The target is molybdenum cofactor guanylyltransferase from Maricaulaceae: MIQAVDMGRIAGLILAGGQSSRMGRDKALLTWQGETLLSRARTLLRNAGVDMIFVGGRPDQPDGLPDSEPHAGPARAILDAAGLLRDRCDQMLVIPVDMPLLGPDQLSPLLGGHPGRAHCWQGHPLPALIPVAACDGLANDAIYSIKRLLTTLDANPLAVAPILAGQPDPFSNINTPEALASLDAISR

The starting design is a nanobody, numbered sequentially rather than by an antibody scheme: QVQLQESGGGLVEAGGSLRLSCLGSGLYSSLNRVGWFRQAPGKEREFVASILLRLGATNYADSVKGRFTISRDNAKNTVYLQMSSLKPEDTAVYYCAGRRPDGTDVWGQGTQVTVSS

Nothing here is measured in a lab; every structure and every effect on binding is a model's prediction.

The first round changes the binder's Arg33 to Tyr. This CDR1 arginine rests against the target's Met7 and Ile10 and forms a salt bridge with its Asp51. What's the likely effect?

Prediction: Likely a large loss in binding. The nanobody docks differently, with Tyr33 against the target's Pro62 and Asp63. Losing the charge pair may undermine the original pose. The starting sequence remains the working design.

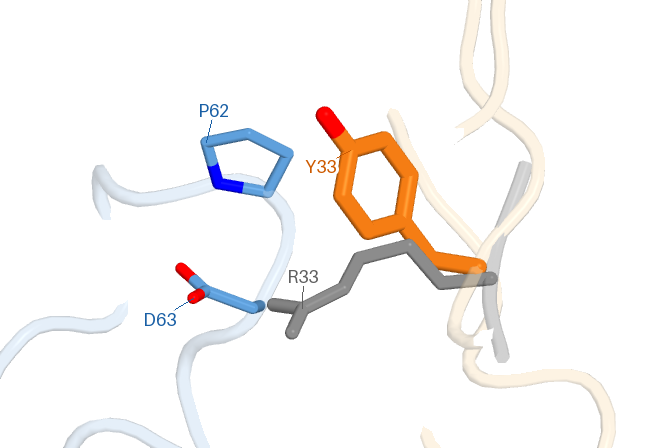
Arg33 to Tyr, with the old binder laid onto the new pose: old side chain gray, new one orange, and target residues Pro62 and Asp63 blue. Only one of the repeated predictions is pictured each time, with dashes for its possible hydrogen bonds; the text goes by what most predictions agree on, which may be fewer bonds.

Arg33 to Asn puts a short, neutral, polar side chain in the same spot. Does it sacrifice binding strength?

Prediction: Yes, a great deal. No reliable pose emerges, perhaps because asparagine has neither arginine's reach nor its charge.

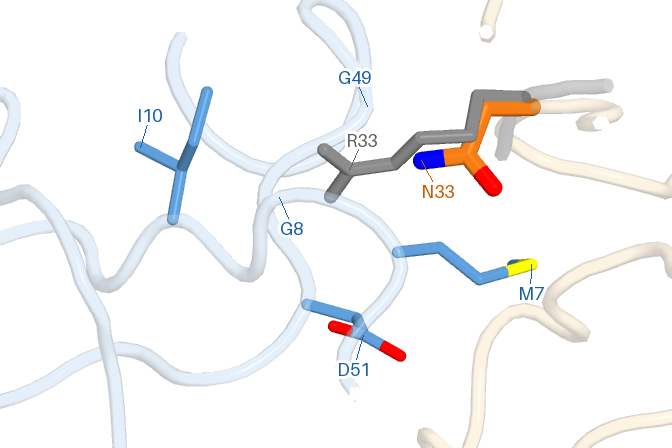
Arg33 to Asn, with the target's Met7, Ile10 and Asp51.

Arg33 to Phe replaces that same salt-bridging residue with a nonpolar ring. Tighter, looser, or the same binding?

Prediction: Looser. As with tyrosine, the nanobody relocates and the ring meets the target's Pro62 and Asp63. Aromatic bulk seems a poor substitute for arginine.

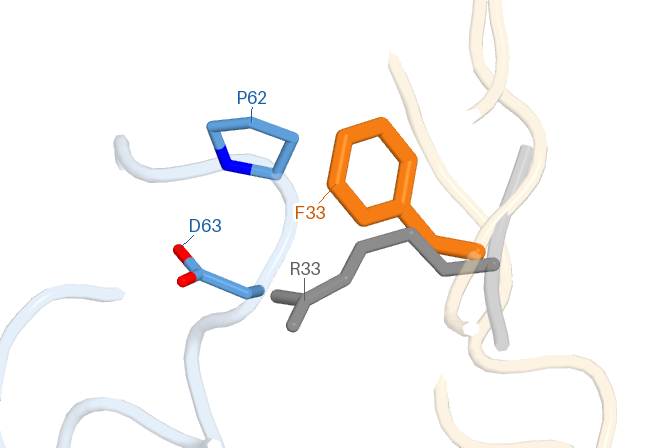
Arg33 to Phe, with the old binder laid onto the new pose beside the target's Pro62 and Asp63.

In CDR2, the binder's Leu55 lies against Ala48, Pro104 and Ser108, all in target helices. What does Leu55 to Tyr do to binding?

Prediction: Nothing notable; binding is expected to hold steady. Tyrosine keeps those neighbors and adds the target's Asn47 and Leu107. The patch apparently has room for a ring without rewarding it, so leucine stays.

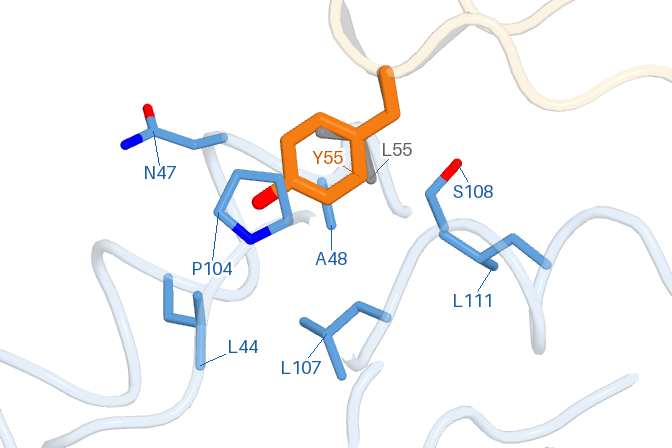
Leu55 to Tyr, among the target's Asn47, Ala48, Pro104, Leu107 and Ser108.

Pro101, in the binder's CDR3, only grazes the target's Asp51. What's the likely effect of Pro101 to Ile?

Prediction: Likely a loss in binding. Isoleucine finds no lasting partner on the target. The contacts explain little here, though proline's rigidity may help shape the loop.

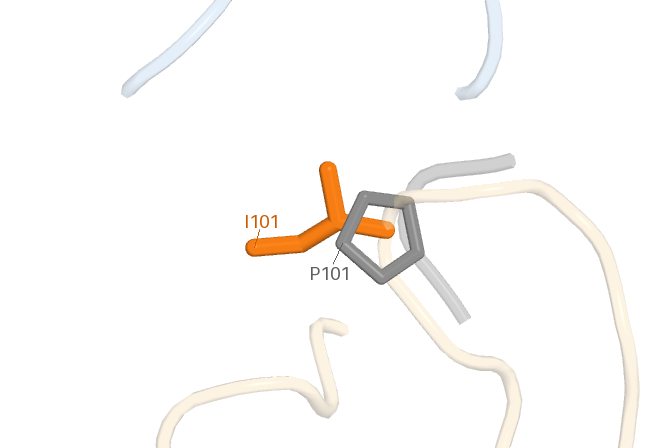
Pro101 to Ile, with no target residue near enough to draw.

Also in CDR3, Asp105 sits near another negative charge, the target's Asp6. Does Asp105 to Leu sacrifice binding strength?

Prediction: Yes, modelled strength drops. Leucine just brushes the target's Val5 and Met7, and the pose shifts. The binder gains contacts with Met7, but its Leu52 and Asn59 both let go of the target's Leu111. That rearrangement may outweigh any relief from charge repulsion.

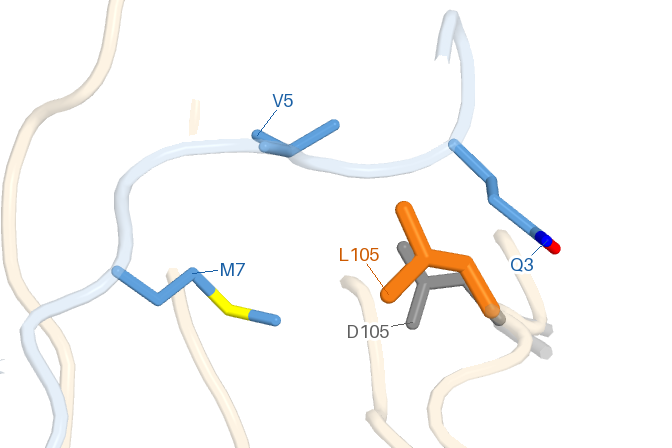
Asp105 to Leu, with the old binder laid onto the new pose near the target's Gln3, Val5 and Met7.

Back in CDR1, Arg33 to Ala trims away the side chain that meets the target's Met7, Ile10 and Asp51. What's the verdict: tighter, looser, or the same?

Prediction: Much looser. The model cannot place the nanobody with confidence. A methyl group presumably replaces neither the packing nor the polar contacts of arginine.

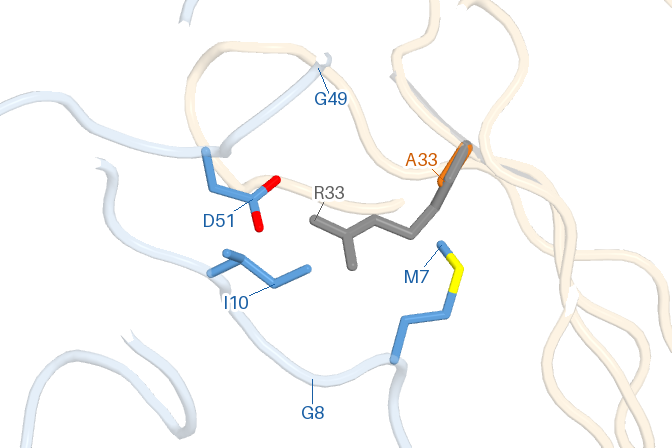
Arg33 to Ala, laid onto the earlier pose with the target's Met7, Ile10 and Asp51.

The binder's Gly98, in CDR3, makes only glancing contact with the target's Met7. What does Gly98 to Leu do to binding?

Prediction: It greatly weakens computed binding. Leucine still hardly reaches Met7, and new hydrogen bonds elsewhere, to the target's Gly8 and Ala4, leave the loss unexplained. Possibly the base of the loop needs glycine's small size or flexibility.

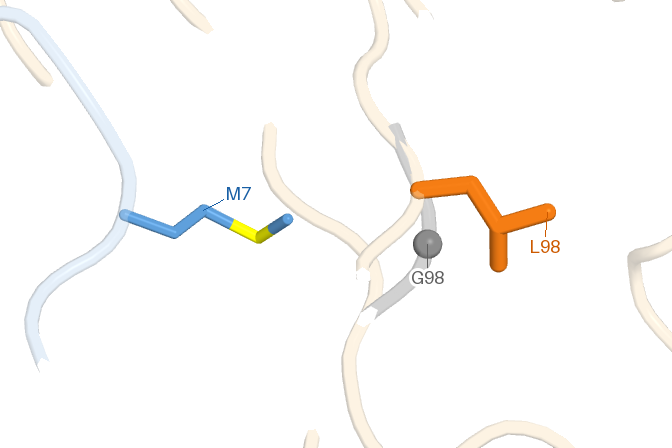
Gly98 to Leu, beside the target's Met7.

Asp105 to Gly removes the CDR3 side chain near the target's like-charged Asp6 altogether. What's the likely effect?

Prediction: Likely a large loss in binding, with no dependable pose. Since leucine also loses ground here, aspartate may support the loop's conformation despite its negative neighbor.

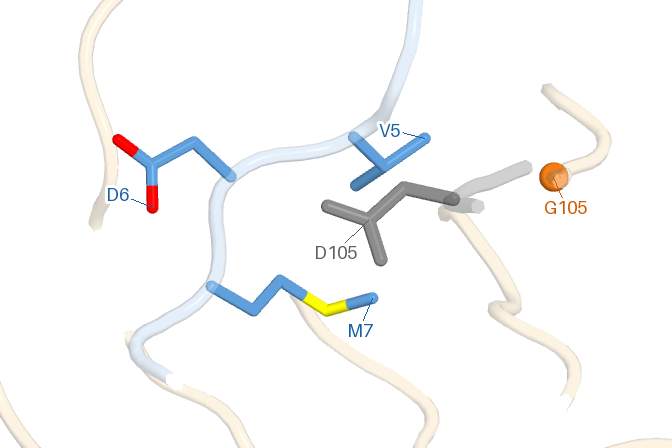
Asp105 to Gly, with the target's Val5, Asp6 and Met7.

Arg33 to Val offers a small, branched hydrophobic group where the binder touches the target's Met7, Ile10 and Asp51. Does this mutation sacrifice binding strength?

Prediction: Yes, heavily, and the pose is again uncertain. Aromatic, polar and small replacements all fall short, suggesting that this position needs length and positive charge together.

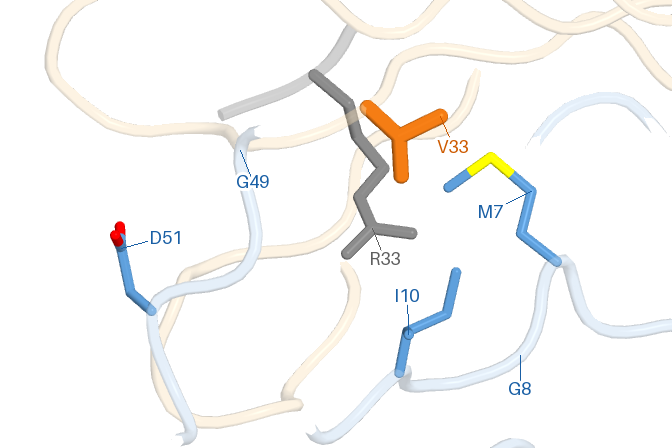
Arg33 to Val, with the target's Met7, Ile10 and Asp51.

The binder's Gly103, in CDR3, uses its backbone to hydrogen bond with Arg9 on a target strand. Is binding tighter, looser, or the same with Gly103 to Trp?

Prediction: Far looser. Tryptophan lies against the target's Arg9, Asp51 and Met52 and bonds to the Asp51 backbone, but the hydrogen bond to Arg9 is gone. Glycine may allow a loop geometry worth more than the added surface.

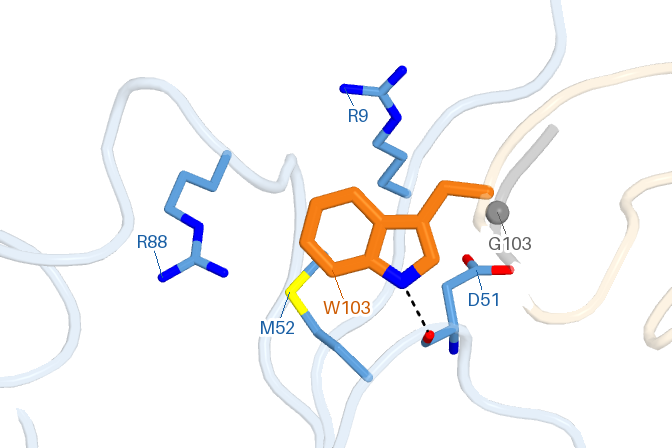
Gly103 to Trp, with the target's Arg9, Asp51, Met52 and Arg88.

Arg99 in CDR3 touches the target's Met7, hydrogen bonds to its Gly8 backbone and forms a salt bridge with its Asp51, all close to its positive Arg9. What does Arg99 to Lys do to binding?

Prediction: It weakens modelled binding. Lysine keeps the charge, packing and hydrogen bond but loses the salt bridge. Arginine's broad, forked tip is probably better at engaging Gly8 and Asp51 at once.

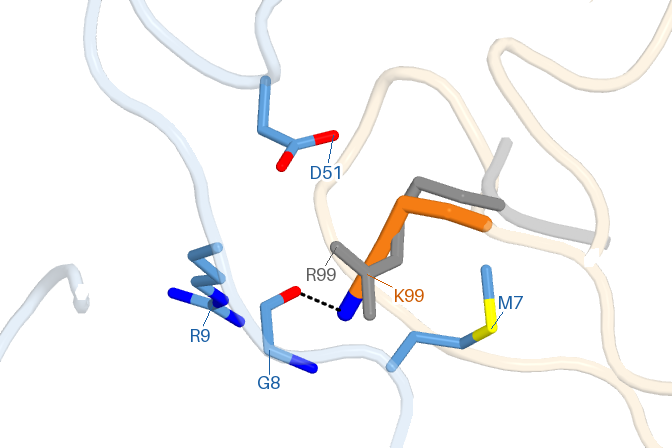
Arg99 to Lys, with the target's Met7, Gly8, Arg9 and Asp51.

Gly35, in the binder's CDR1, lightly brushes the target's Met7. What's the likely effect of Gly35 to Arg?

Prediction: Likely a large loss in binding. Arginine forms a salt bridge with the target's Asp6, but the pose shifts. The binder's Arg33 comes off the target's Met7, and its framework Phe37 comes off the target's Val5 and Asp6. Glycine probably leaves space that this target loop needs.

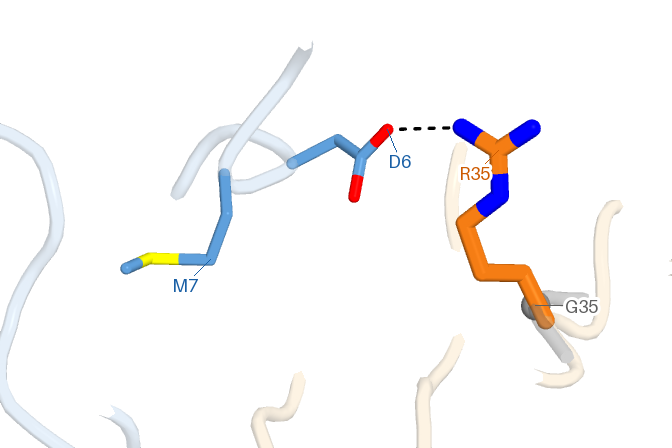
Gly35 to Arg, beside the target's Asp6 and Met7.

In CDR2, Asn59 hydrogen bonds to the backbone of the target's Leu111. Asn59 to Gln lengthens the side chain by one carbon. Does it sacrifice binding strength?

Prediction: No, predicted strength improves. Glutamine keeps that bond, adds another to the target's Gly113 backbone and touches its Pro115. The extra reach seems to suit the exposed backbone where the helix ends. Elsewhere, the binder's Arg33 gains a hydrogen bond to the target's Gly8, while its Arg54 loses one to the target's Asn47. Gln59 joins the working design.

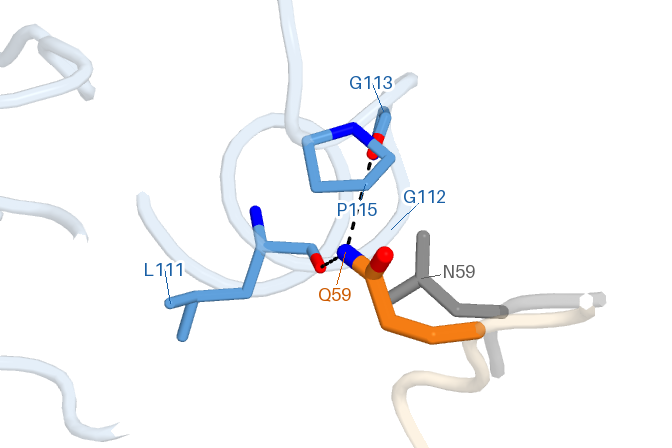
Asn59 to Gln, with the target's Leu111, Gly112, Gly113 and Pro115.

With Gln59 in place, this round tries Leu55 to Phe, where CDR2 meets the target's Ala48, Pro104 and Ser108. Tighter, looser, or the same?

Prediction: About the same. The ring reaches the target's Asn47 and Leu107, and the residue's backbone bonds to Ser108, while the binder's Gln59 slips off the target's Pro115. As with tyrosine, extra bulk appears to add little, and the mutation is not kept.

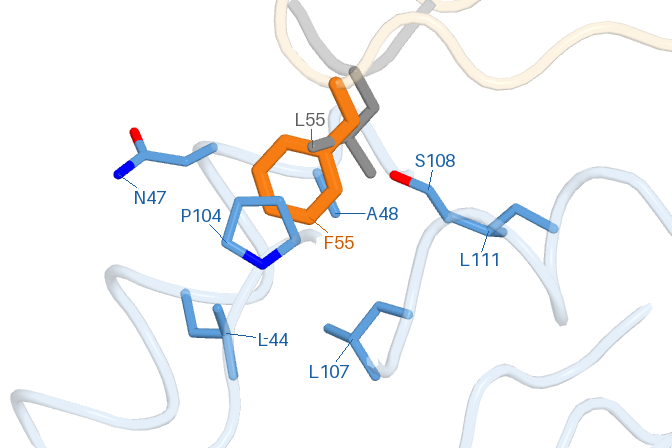
Leu55 to Phe, among the target's Asn47, Ala48, Pro104, Leu107 and Ser108.

Next door in CDR2, Arg54 leans on the target's Asn47. What does Arg54 to Asn do to binding?

Prediction: It is expected to weaken binding. Asparagine hydrogen bonds to the Asn47 backbone but gives up the packing, and the binder's Gln59 loses touch with the target's Pro115. A long side chain may cover this helix better, so Arg54 stays.

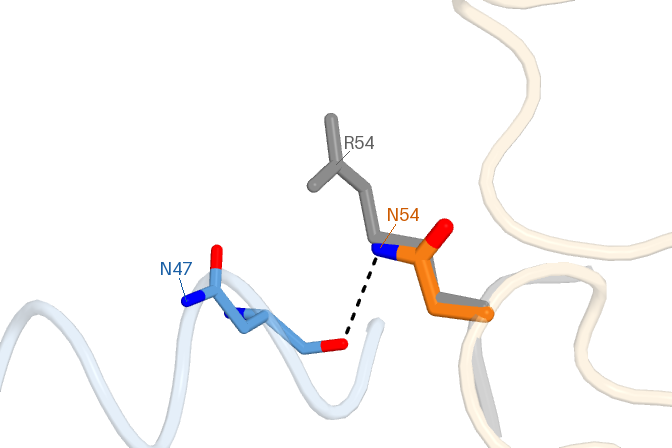
Arg54 to Asn, beside the target's Asn47.

The binder's Leu52, also in CDR2, sits against the target's Leu111. What's the likely effect of Leu52 to Phe?

Prediction: Likely a gain in binding. Phenylalanine spans the target's Ile10 and Leu111, plausibly filling a hydrophobic patch that leucine only partly covers. The binder's Arg54 also picks up hydrogen bonds to the target backbone at Arg46 and Asn47, though Gln59 leaves the target's Pro115. Phe52 joins the working design.

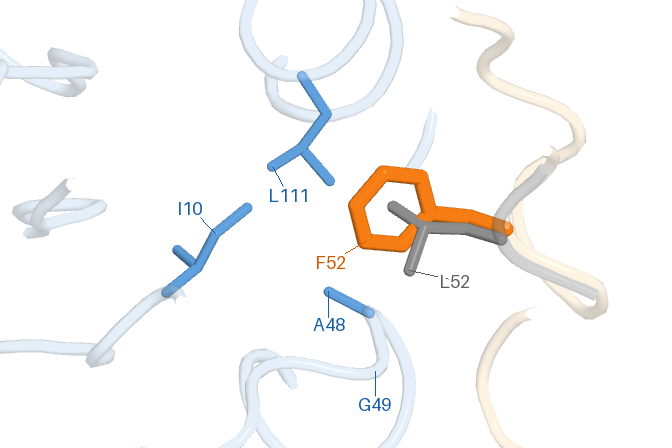
Leu52 to Phe, with the target's Ile10, Ala48, Gly49 and Leu111.

In this working design, Leu55 touches the target's Ala48, Pro104, Leu107 and Ser108, and its backbone bonds to that serine. Does Leu55 to Phe sacrifice binding strength in this setting?

Prediction: No, computed strength is roughly preserved. The ring adds contacts with the target's Leu44 and Asn47, but the binder's Arg54 loses its hydrogen bonds to the target backbone. These changes may cancel, and leucine stays.

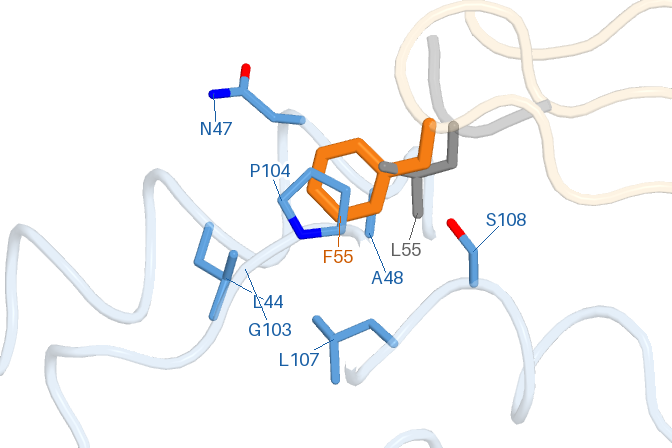
Leu55 to Phe, with the target's Leu44, Asn47, Ala48, Pro104, Leu107 and Ser108.

The best design overall combines Asn59 to Gln with Leu52 to Phe, has a confidently modelled interface, and is predicted to bind far better than the start: QVQLQESGGGLVEAGGSLRLSCLGSGLYSSLNRVGWFRQAPGKEREFVASIFLRLGATQYADSVKGRFTISRDNAKNTVYLQMSSLKPEDTAVYYCAGRRPDGTDVWGQGTQVTVSS

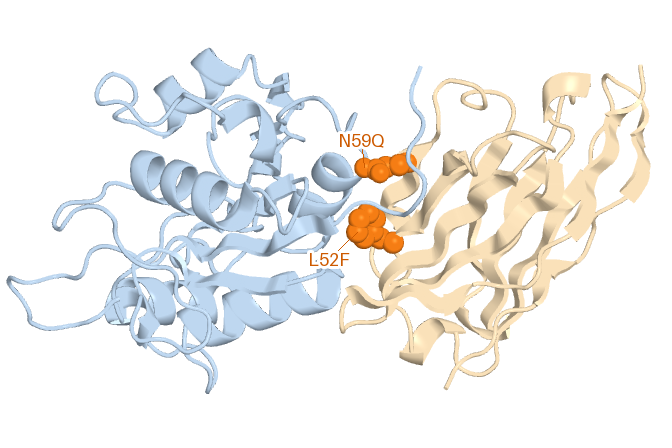
The final complex, with the target pale blue, the binder pale orange, and the changed side chains Phe52 and Gln59 as orange spheres.

So what does this target want from a binder? Around its Met7, Gly8 and Asp51, the predictions favor arginine at binder positions 33 and 99. In the final model, both lie against Met7 and bond to the Gly8 backbone, with Arg99 supplying the salt bridge to Asp51. The framework helps too, with Phe37, Arg45 and Phe47 holding the target loop from Ala4 to Met7.

In CDR2, the predictions favor an aromatic ring at 52 to span the target's Ile10 and Leu111, and a long arginine at 54 beside its Asn47. They also prefer glutamine at 59, although only its bond to Leu111 persists in the final model. Leucine is enough at binder position 55, where rings make no real difference.

The predictions argue against adding bulk at the binder's Gly35, Gly98 and Gly103, and against replacing its Pro101 or Asp105, all of which may preserve space or loop shape. An extra contact or a removed repulsion is only promising if the rest of the interface holds together.